Designing a minibinder for a Lentimonas protein

How can a small helical protein hold a surface that is both charged and oily? This site, on an unannotated protein from an unclassified Lentimonas, combines helices rich in lysine and arginine with a few hydrophobic side chains and an N-terminal loop whose backbone offers hydrogen bonds. All structures and outcomes here are computed, and none has been checked at the bench.

Target sequence: MCFSASADEHGHEHEDTPLAEEMSAMGKPFKMLSRTFKKTPDPAKNAEYVAWAETFLKHTKLSAQYTPALVEKLEPAEQKKMEAAYQVAIKESVKTAEQLVVALKAEDYATAKKLLADLNSQKKKGHGKFQEDED

Starting binder, 88 residues: SPPSPEEREEIRRVLDEIIELWIVNNYSERRIRNVFRRVVREMREQGLSEEMKRAAIEIFEELLEEAVIKEEDKEKLLKLLKEALAAN

Backbone model:
Amino acid sequence: MCFSASADEHGHEHEDTPLAEEMSAMGKPFKMLSRTFKKTPDPAKNAEYVAWAETFLKHTKLSAQYTPALVEKLEPAEQKKMEAAYQVAIKESVKTAEQLVVALKAEDYATAKKLLADLNSQKKKGHGKFQEDED
Amino acid sequence: SPPSPEEREEIRRVLDEIIELWIVNNYSERRIRNVFRRVVREMREQGLSEEMKRAAIEIFEELLEEAVIKEEDKEKLLKLLKEALAAN
Repeated sequence: MCFSASADEHGHEHEDTPLAEEMSAMGKPFKMLSRTFKKTPDPAKNAEYVAWAETFLKHTKLSAQYTPALVEKLEPAEQKKMEAAYQVAIKESVKTAEQLVVALKAEDYATAKKLLADLNSQKKKGHGKFQEDED
Repeated sequence: SPPSPEEREEIRRVLDEIIELWIVNNYSERRIRNVFRRVVREMREQGLSEEMKRAAIEIFEELLEEAVIKEEDKEKLLKLLKEALAAN
């Protein structure tokens, strides 16, 4: 008996913008941290957790330098509003990622797990507002 | 009849993959609903007892308890599984 949840996973996003590249680069460290923190993390591997969080933070900060592709197609007043909303959202994610690095350096795994859940929620919200992701 | 240990492990693997689609692949609620419908349809084609439905829910509750997501999203995902199990 064999079941699969991941059938037809080859629908690639077509975004090649610098923002899309930064978002893609955040994916692997976020995946590795999320998988690790489903279970009790091994403190002996903490340097690896810190490195993943620092990579995530680096690319989140770089994302702040760009404007979402959707903004370019809006009327000027709507562009300004969307850019402001994006900057608020990305700065919140930078702050959360900074706190994650601090928590991991302190080996405060309860706090780190909470911050990862916060980042997941922020990703869901941001993806719905600033990026087309439905097929 | 109750699922065998092998069947329980397969159910766990599939349900854990769905959680990863939510977290890592950032699947929308609509896409996750469709994934659950497909998975449950495949389970029905192979024989889906009430005991297997109950086991799937229990396993998913265990996986969600440890998942790195907010409680409101855990409730949402569990509801989607239950809807798929109840549907045709």

Initially, the binder's first two helices meet target F3 and A5, its D16 and E20 pair with target K38 and R35, and its loops reach around target A117 and K124. Every mutation is in the binder, and each mutant is made from and compared with the current lead, the best design so far.

1. What do N25D and I69L do to the starting design? The mutant outperforms it in silico and becomes the current lead. Position 25, in helix 1, has no lasting target contact either way, and loop position 69 grazes target A117 and N120 with either isomer. Elsewhere, binder R30 gains a salt bridge to target D135, while binder K70 stops packing against target D118. The new bridge may help, but neither mutation can be credited alone.

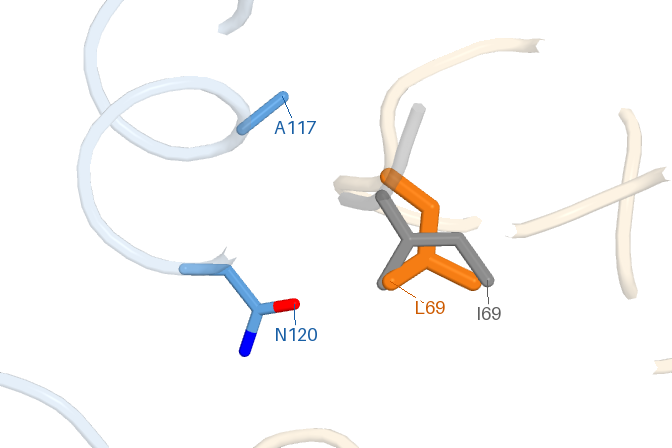
I69L beside target A117 and N120, with the old side chain gray, the new one orange and target residues blue. Only one of the repeated predictions is pictured each time, with dashes for its possible hydrogen bonds; the discussion ignores those that don't recur across predictions.

2. How does the lead respond to E10V, I18F, L21K and V68W? Predicted affinity falls sharply, and no reliable bound structure emerges. In helix 1, E10 lay against target M1, I18 brushed A5, and L21 covered A5 and S6. Loop residue V68 nestled among target S34, F37, K38, K113, L116 and A117. Tryptophan may overfill that space, and lysine puts charge on a largely nonpolar contact, but the causes cannot be separated.

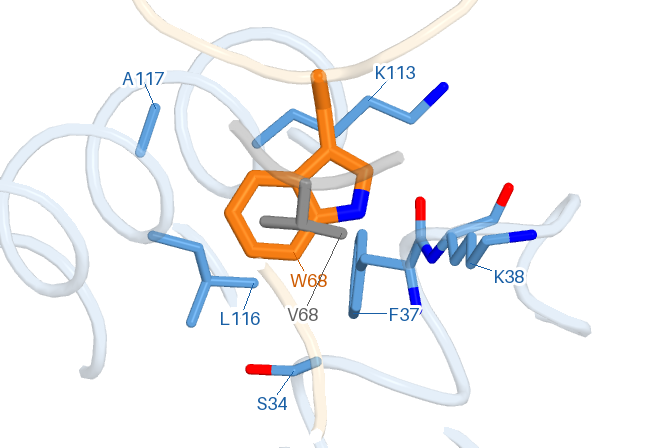
V68W among target S34, F37, K38, K113, L116 and A117.

3. What follows from Y27S with R31Y? This mutant is inferior by the score. Loop position 27 keeps its hydrogen bond to target K124, which uses the backbone and needs no ring. In helix 2, R31 only skimmed target H10 and E134, whereas tyrosine packs against H10. Binder N26, however, loses its hydrogen bond to target K124, which may outweigh the added packing.

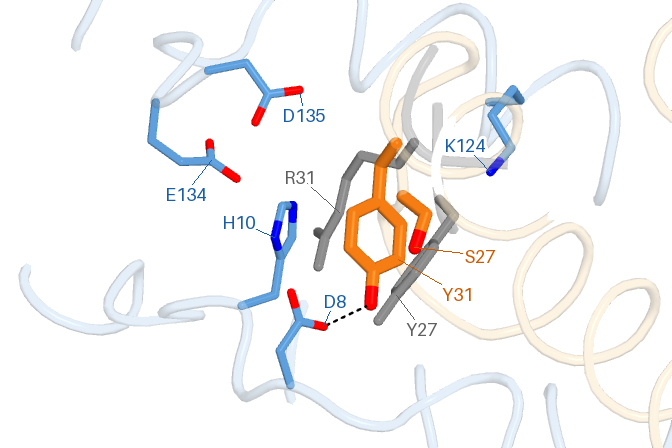
R31Y and Y27S with target D8, H10, K124, E134 and D135.

4. What happens when I18Q and V35D make two hydrophobic positions polar? The score is essentially unchanged, and the lead stays. Both positions, in helices 1 and 2, lose touch with target A5. The binder shifts, so that its I23 meets target N120 and its V14 leaves target F3. The new contact may compensate, or the old ones may matter little.

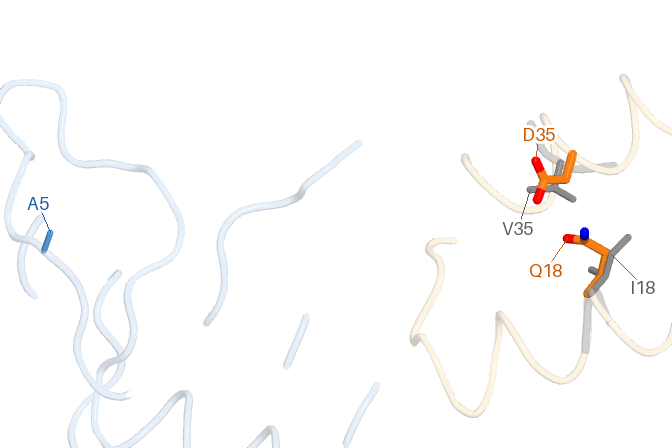
V35D and I18Q near target A5.

5. And V35I paired with L69I? The pair is expected to reduce affinity. Binder I35 loses valine's contact with target A5, while position 69 still just brushes target A117 and N120. Mutant 4 gave up the same A5 contact at no net cost, so the contacts do not explain this result.

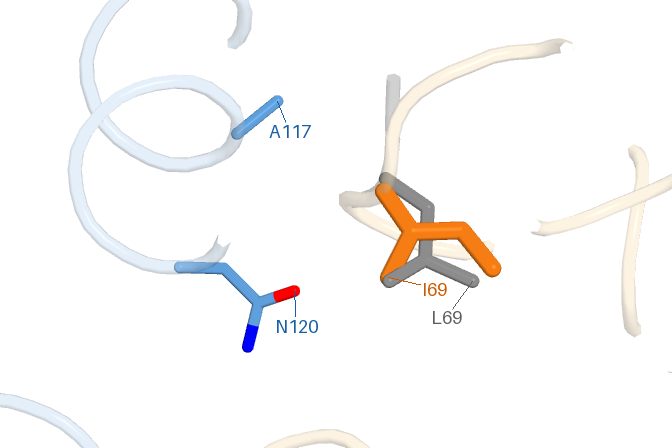
L69I beside target A117 and N120.

6. How do W22E and E72G fare? They underperform in silico. W22, in helix 1, packed against target K124 and hydrogen-bonded to it through the backbone. Glutamate keeps some packing and forms a salt bridge, but that hydrogen bond goes, as do binder N26's bond to K124 and binder V14's contact with target F3. G72, in helix 4, drops a faint contact with target S121. An exposed charge pair may be a poor substitute for a ring along lysine's hydrocarbon stem, though glycine could also weaken its helix.

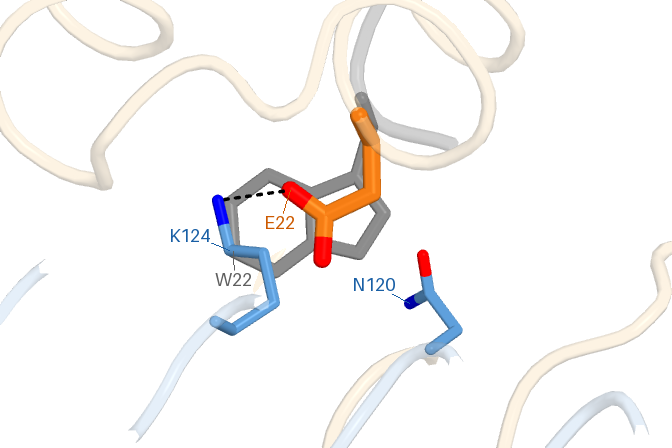
W22E with target N120 and K124.

7. What is the effect of E66G and K70I? They are expected to enhance affinity, and both enter the lead. Glycine, in helix 3, retains the backbone hydrogen bond to target K113. Loop residue I70 packs against target A117 and S121 as lysine did, without the salt bridge to D118. Binder E20, I23 and R31 gain packing against target R35, N120 and D135, respectively, while binder V68 loses K38 and K113 on the target. A nonpolar side chain plausibly suits the small A117 and S121, although glycine may contribute to the resettling.

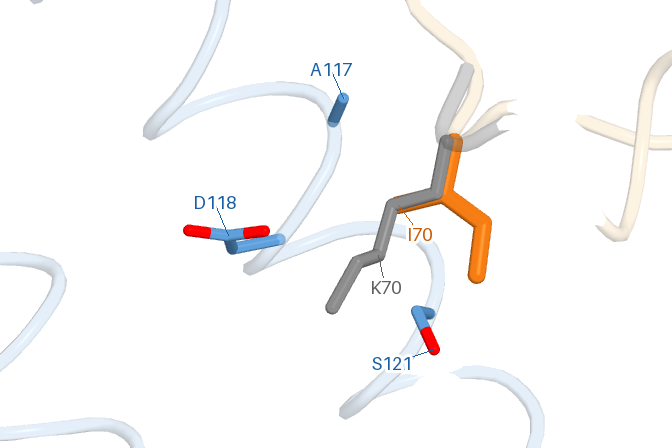
K70I with target A117, D118 and S121.

8. Do E42Q and E51D change the picture? The mutant scores about level with the lead and is not kept. In helix 2, position 42 trades packing against target F3 for a hydrogen bond to the backbone of target S4, while binder R38 loses its own bond there. The exchange may roughly cancel, even with binder R30 now resting against target D135. Position 51, in helix 3, stays out of contact.

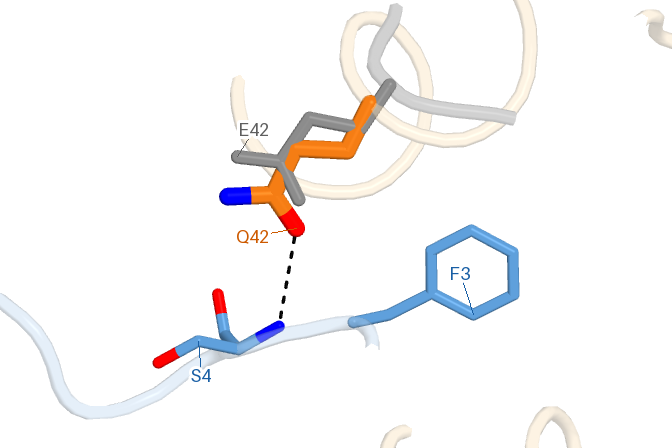
E42Q near target F3 and S4.

9. What comes of R31Y together with V68T? The mutant is far inferior by the score. Tyrosine gives up arginine's packing and salt bridge with target D135 and merely grazes target A5 and E9. Threonine keeps target F37 and L116 and adds K113, but loses S34 and A117. Binder L21 also leaves target A5, and binder I23's backbone bond moves from target K123 to N120. Both the lost charge pair and a hydroxyl in an oily niche could be costly.

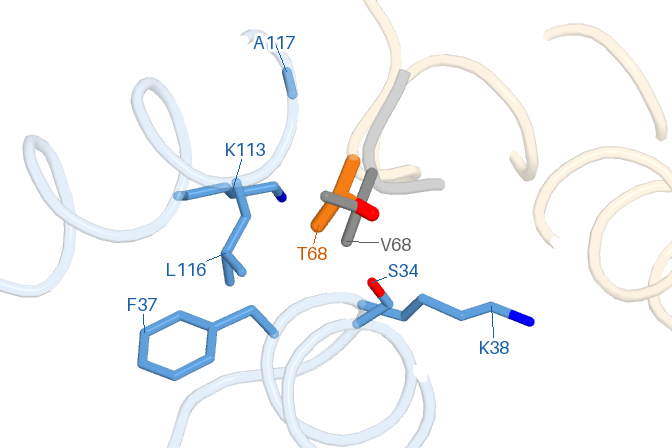
V68T among target S34, F37, K38, K113, L116 and A117.

10. Where do E20W and R31N take the design? It underperforms badly in silico, with no dependable binding arrangement. In the lead, E20 in helix 1 forms salt bridges with target R35 and K38, and binder R31 pairs with target D135. Both replacements are neutral, so lost charge complementarity is a likely cause.

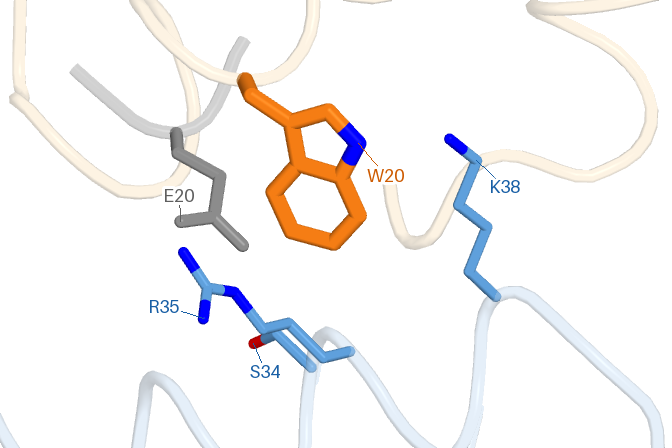
E20W with target S34, R35 and K38.

11. What if E20W comes with I23S, D25Q and N26D? A large reduction in affinity is expected. W20 lies against target K31 and R35 but cannot form glutamate's salt bridges. S23, also in helix 1, exchanges packing against target N120 for a backbone hydrogen bond, and Q25 grazes target K31. Loop residue D26 keeps target H127 and gains salt bridges with K123 and K124, while binder V68 regains target K113. These gains apparently cannot offset the losses.

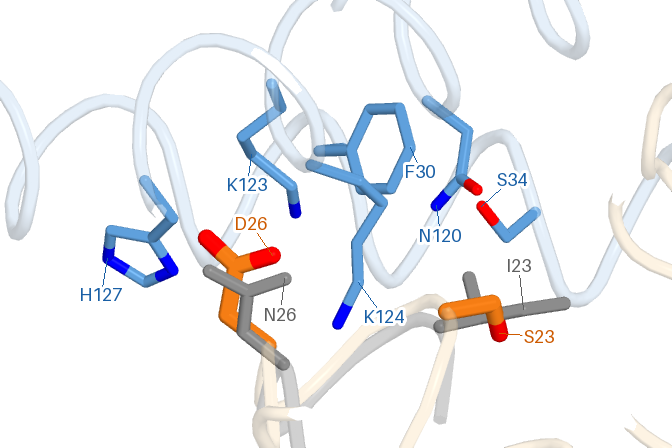
N26D and I23S with target F30, S34, N120, K123, K124 and H127.

12. How does helix 1 handle E10K, R13A, E20Q and I23M? The result is much inferior by the score. K10 loses light contacts with the target's first residues, and A13 loses the hydrogen bond to target F3's backbone. M23, like serine, replaces packing against target N120 with a backbone bond, and binder R31's bridge to target D135 disappears. Q20 has nearly glutamate's shape but only brushes target K38, hinting that charge matters here, though the mutation is not isolated.

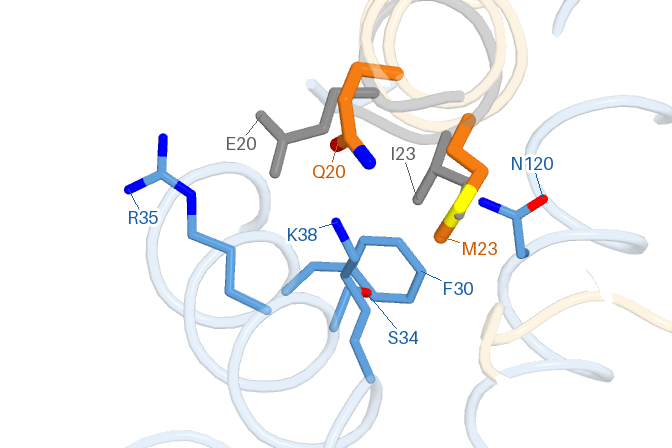
I23M and E20Q with target F30, S34, R35, K38 and N120.

13. What about E20K with L21A? Predicted affinity drops steeply, and the model finds no convincing complex. Lysine would face the like charges of target R35 and K38, while alanine removes most of the side chain that covered target A5 and S6. Repulsion and lost packing may both contribute.

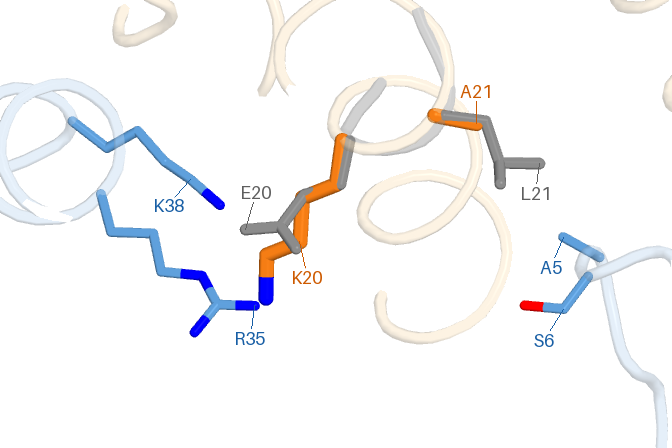
E20K and L21A overlaid on the lead's pose, near target A5, S6, R35 and K38.

14. How do S4T, E42Q, K53M and K74R perform together? They outperform the lead in silico, and all are carried forward. Q42 again exchanges target F3 for the backbone of target S4, this time without displacing binder R38's bond. Binder V68 gains target K113 and loses A117. Binder positions 4 (N-terminal loop), 53 (helix 3) and 74 (helix 4) make no persistent target contact. E42Q brought no gain alongside E51D, so the source of this improvement is uncertain.

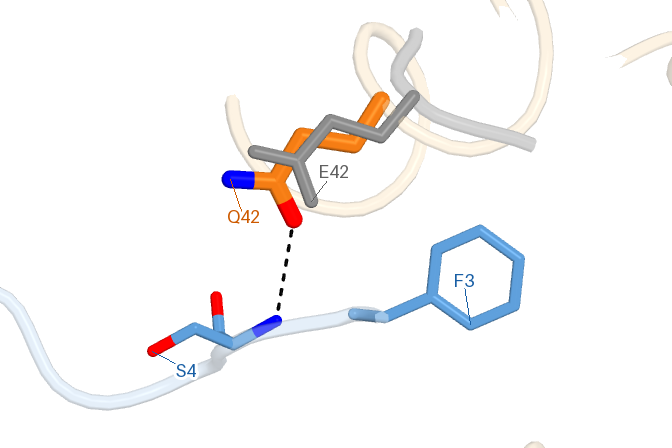
E42Q beside target F3 and S4.

15. What results from R30H and R31V in helix 2? The mutant is expected to reduce affinity and is set aside. Binder R30 packed against target D135 and R31 lightly touched it, while neither replacement holds any target contact. Long, positive side chains probably suit this acidic end of the target better.

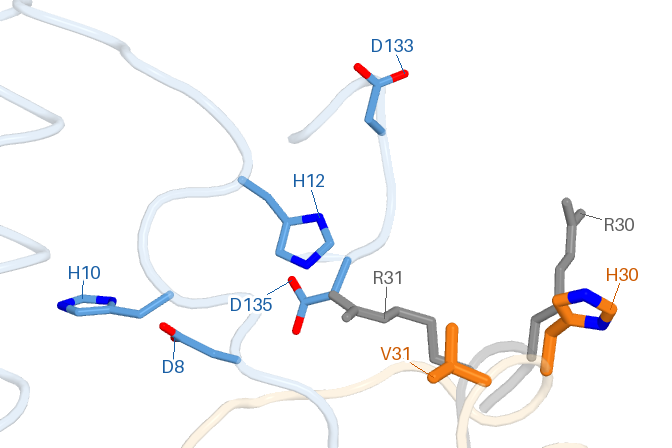
R31V and R30H with target D8, H10, H12, D133 and D135.

16. How does the design take E17N, E20H, R30E and R38Q? It underperforms by a wide margin in silico, and its placement becomes unreliable. In the lead, binder E17 and R38 hydrogen-bond to the target backbone from S4 to S6 and pack against A5 and A7, respectively. Shorter replacements may not reach. Histidine also removes the negative charge facing target R35 and K38, and E30 would confront the acidic target D135.

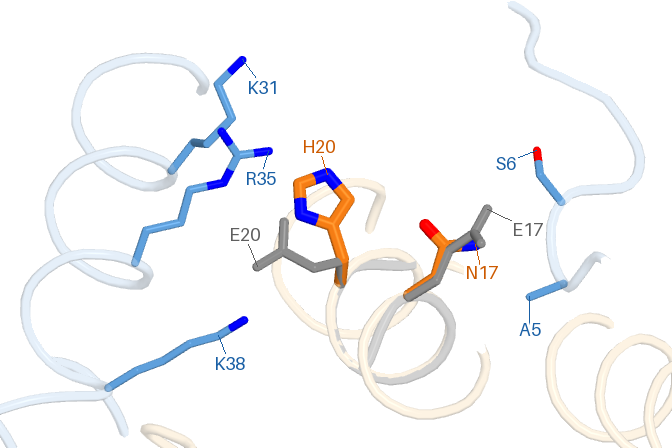
E20H and E17N overlaid on the lead's pose, near target A5, S6, K31, R35 and K38.

The best design is mutant 14, carrying S4T, N25D, E42Q, K53M, E66G, I69L, K70I and K74R. It is far superior to the start by the score, and its interface is predicted with confidence.

Its sequence: SPPTPEEREEIRRVLDEIIELWIVDNYSERRIRNVFRRVVRQMREQGLSEEMMRAAIEIFEELLEGAVLIEEDREKLLKLLKEALAAN

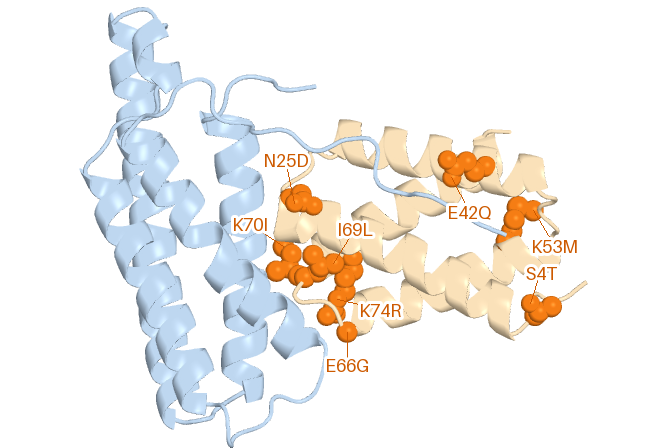
The final complex, with the target pale blue, the binder pale orange and side chains that differ from the start as orange spheres.

What does this target want from a binder? Since mutations always came in groups, each preference is an inference. The predictions most consistently favor glutamate at binder position 20, facing target R35 and K38 alongside binder D16: every mutant replacing it falls far behind. They also favor arginines at binder positions 30 and 31, near target D135.

For packing, they favor compact, nonpolar binder V68 against target F37 and L116, I70 against A117 and S121, and I23 against N120. Binder W22 and N26 hold target K124. Along the target's N-terminal loop, binder V14, L21 and M43 cover F3 and A5, while binder E10, E17, R38 and Q42 bond to the backbone.

The predictions argue against neutral or positive residues at binder position 20, bulky or polar ones at 68, and charging or shortening L21. They also caution against giving up packing for a salt bridge, since new charge pairs at positions 22 and 26 both appear in mutants that score below the lead.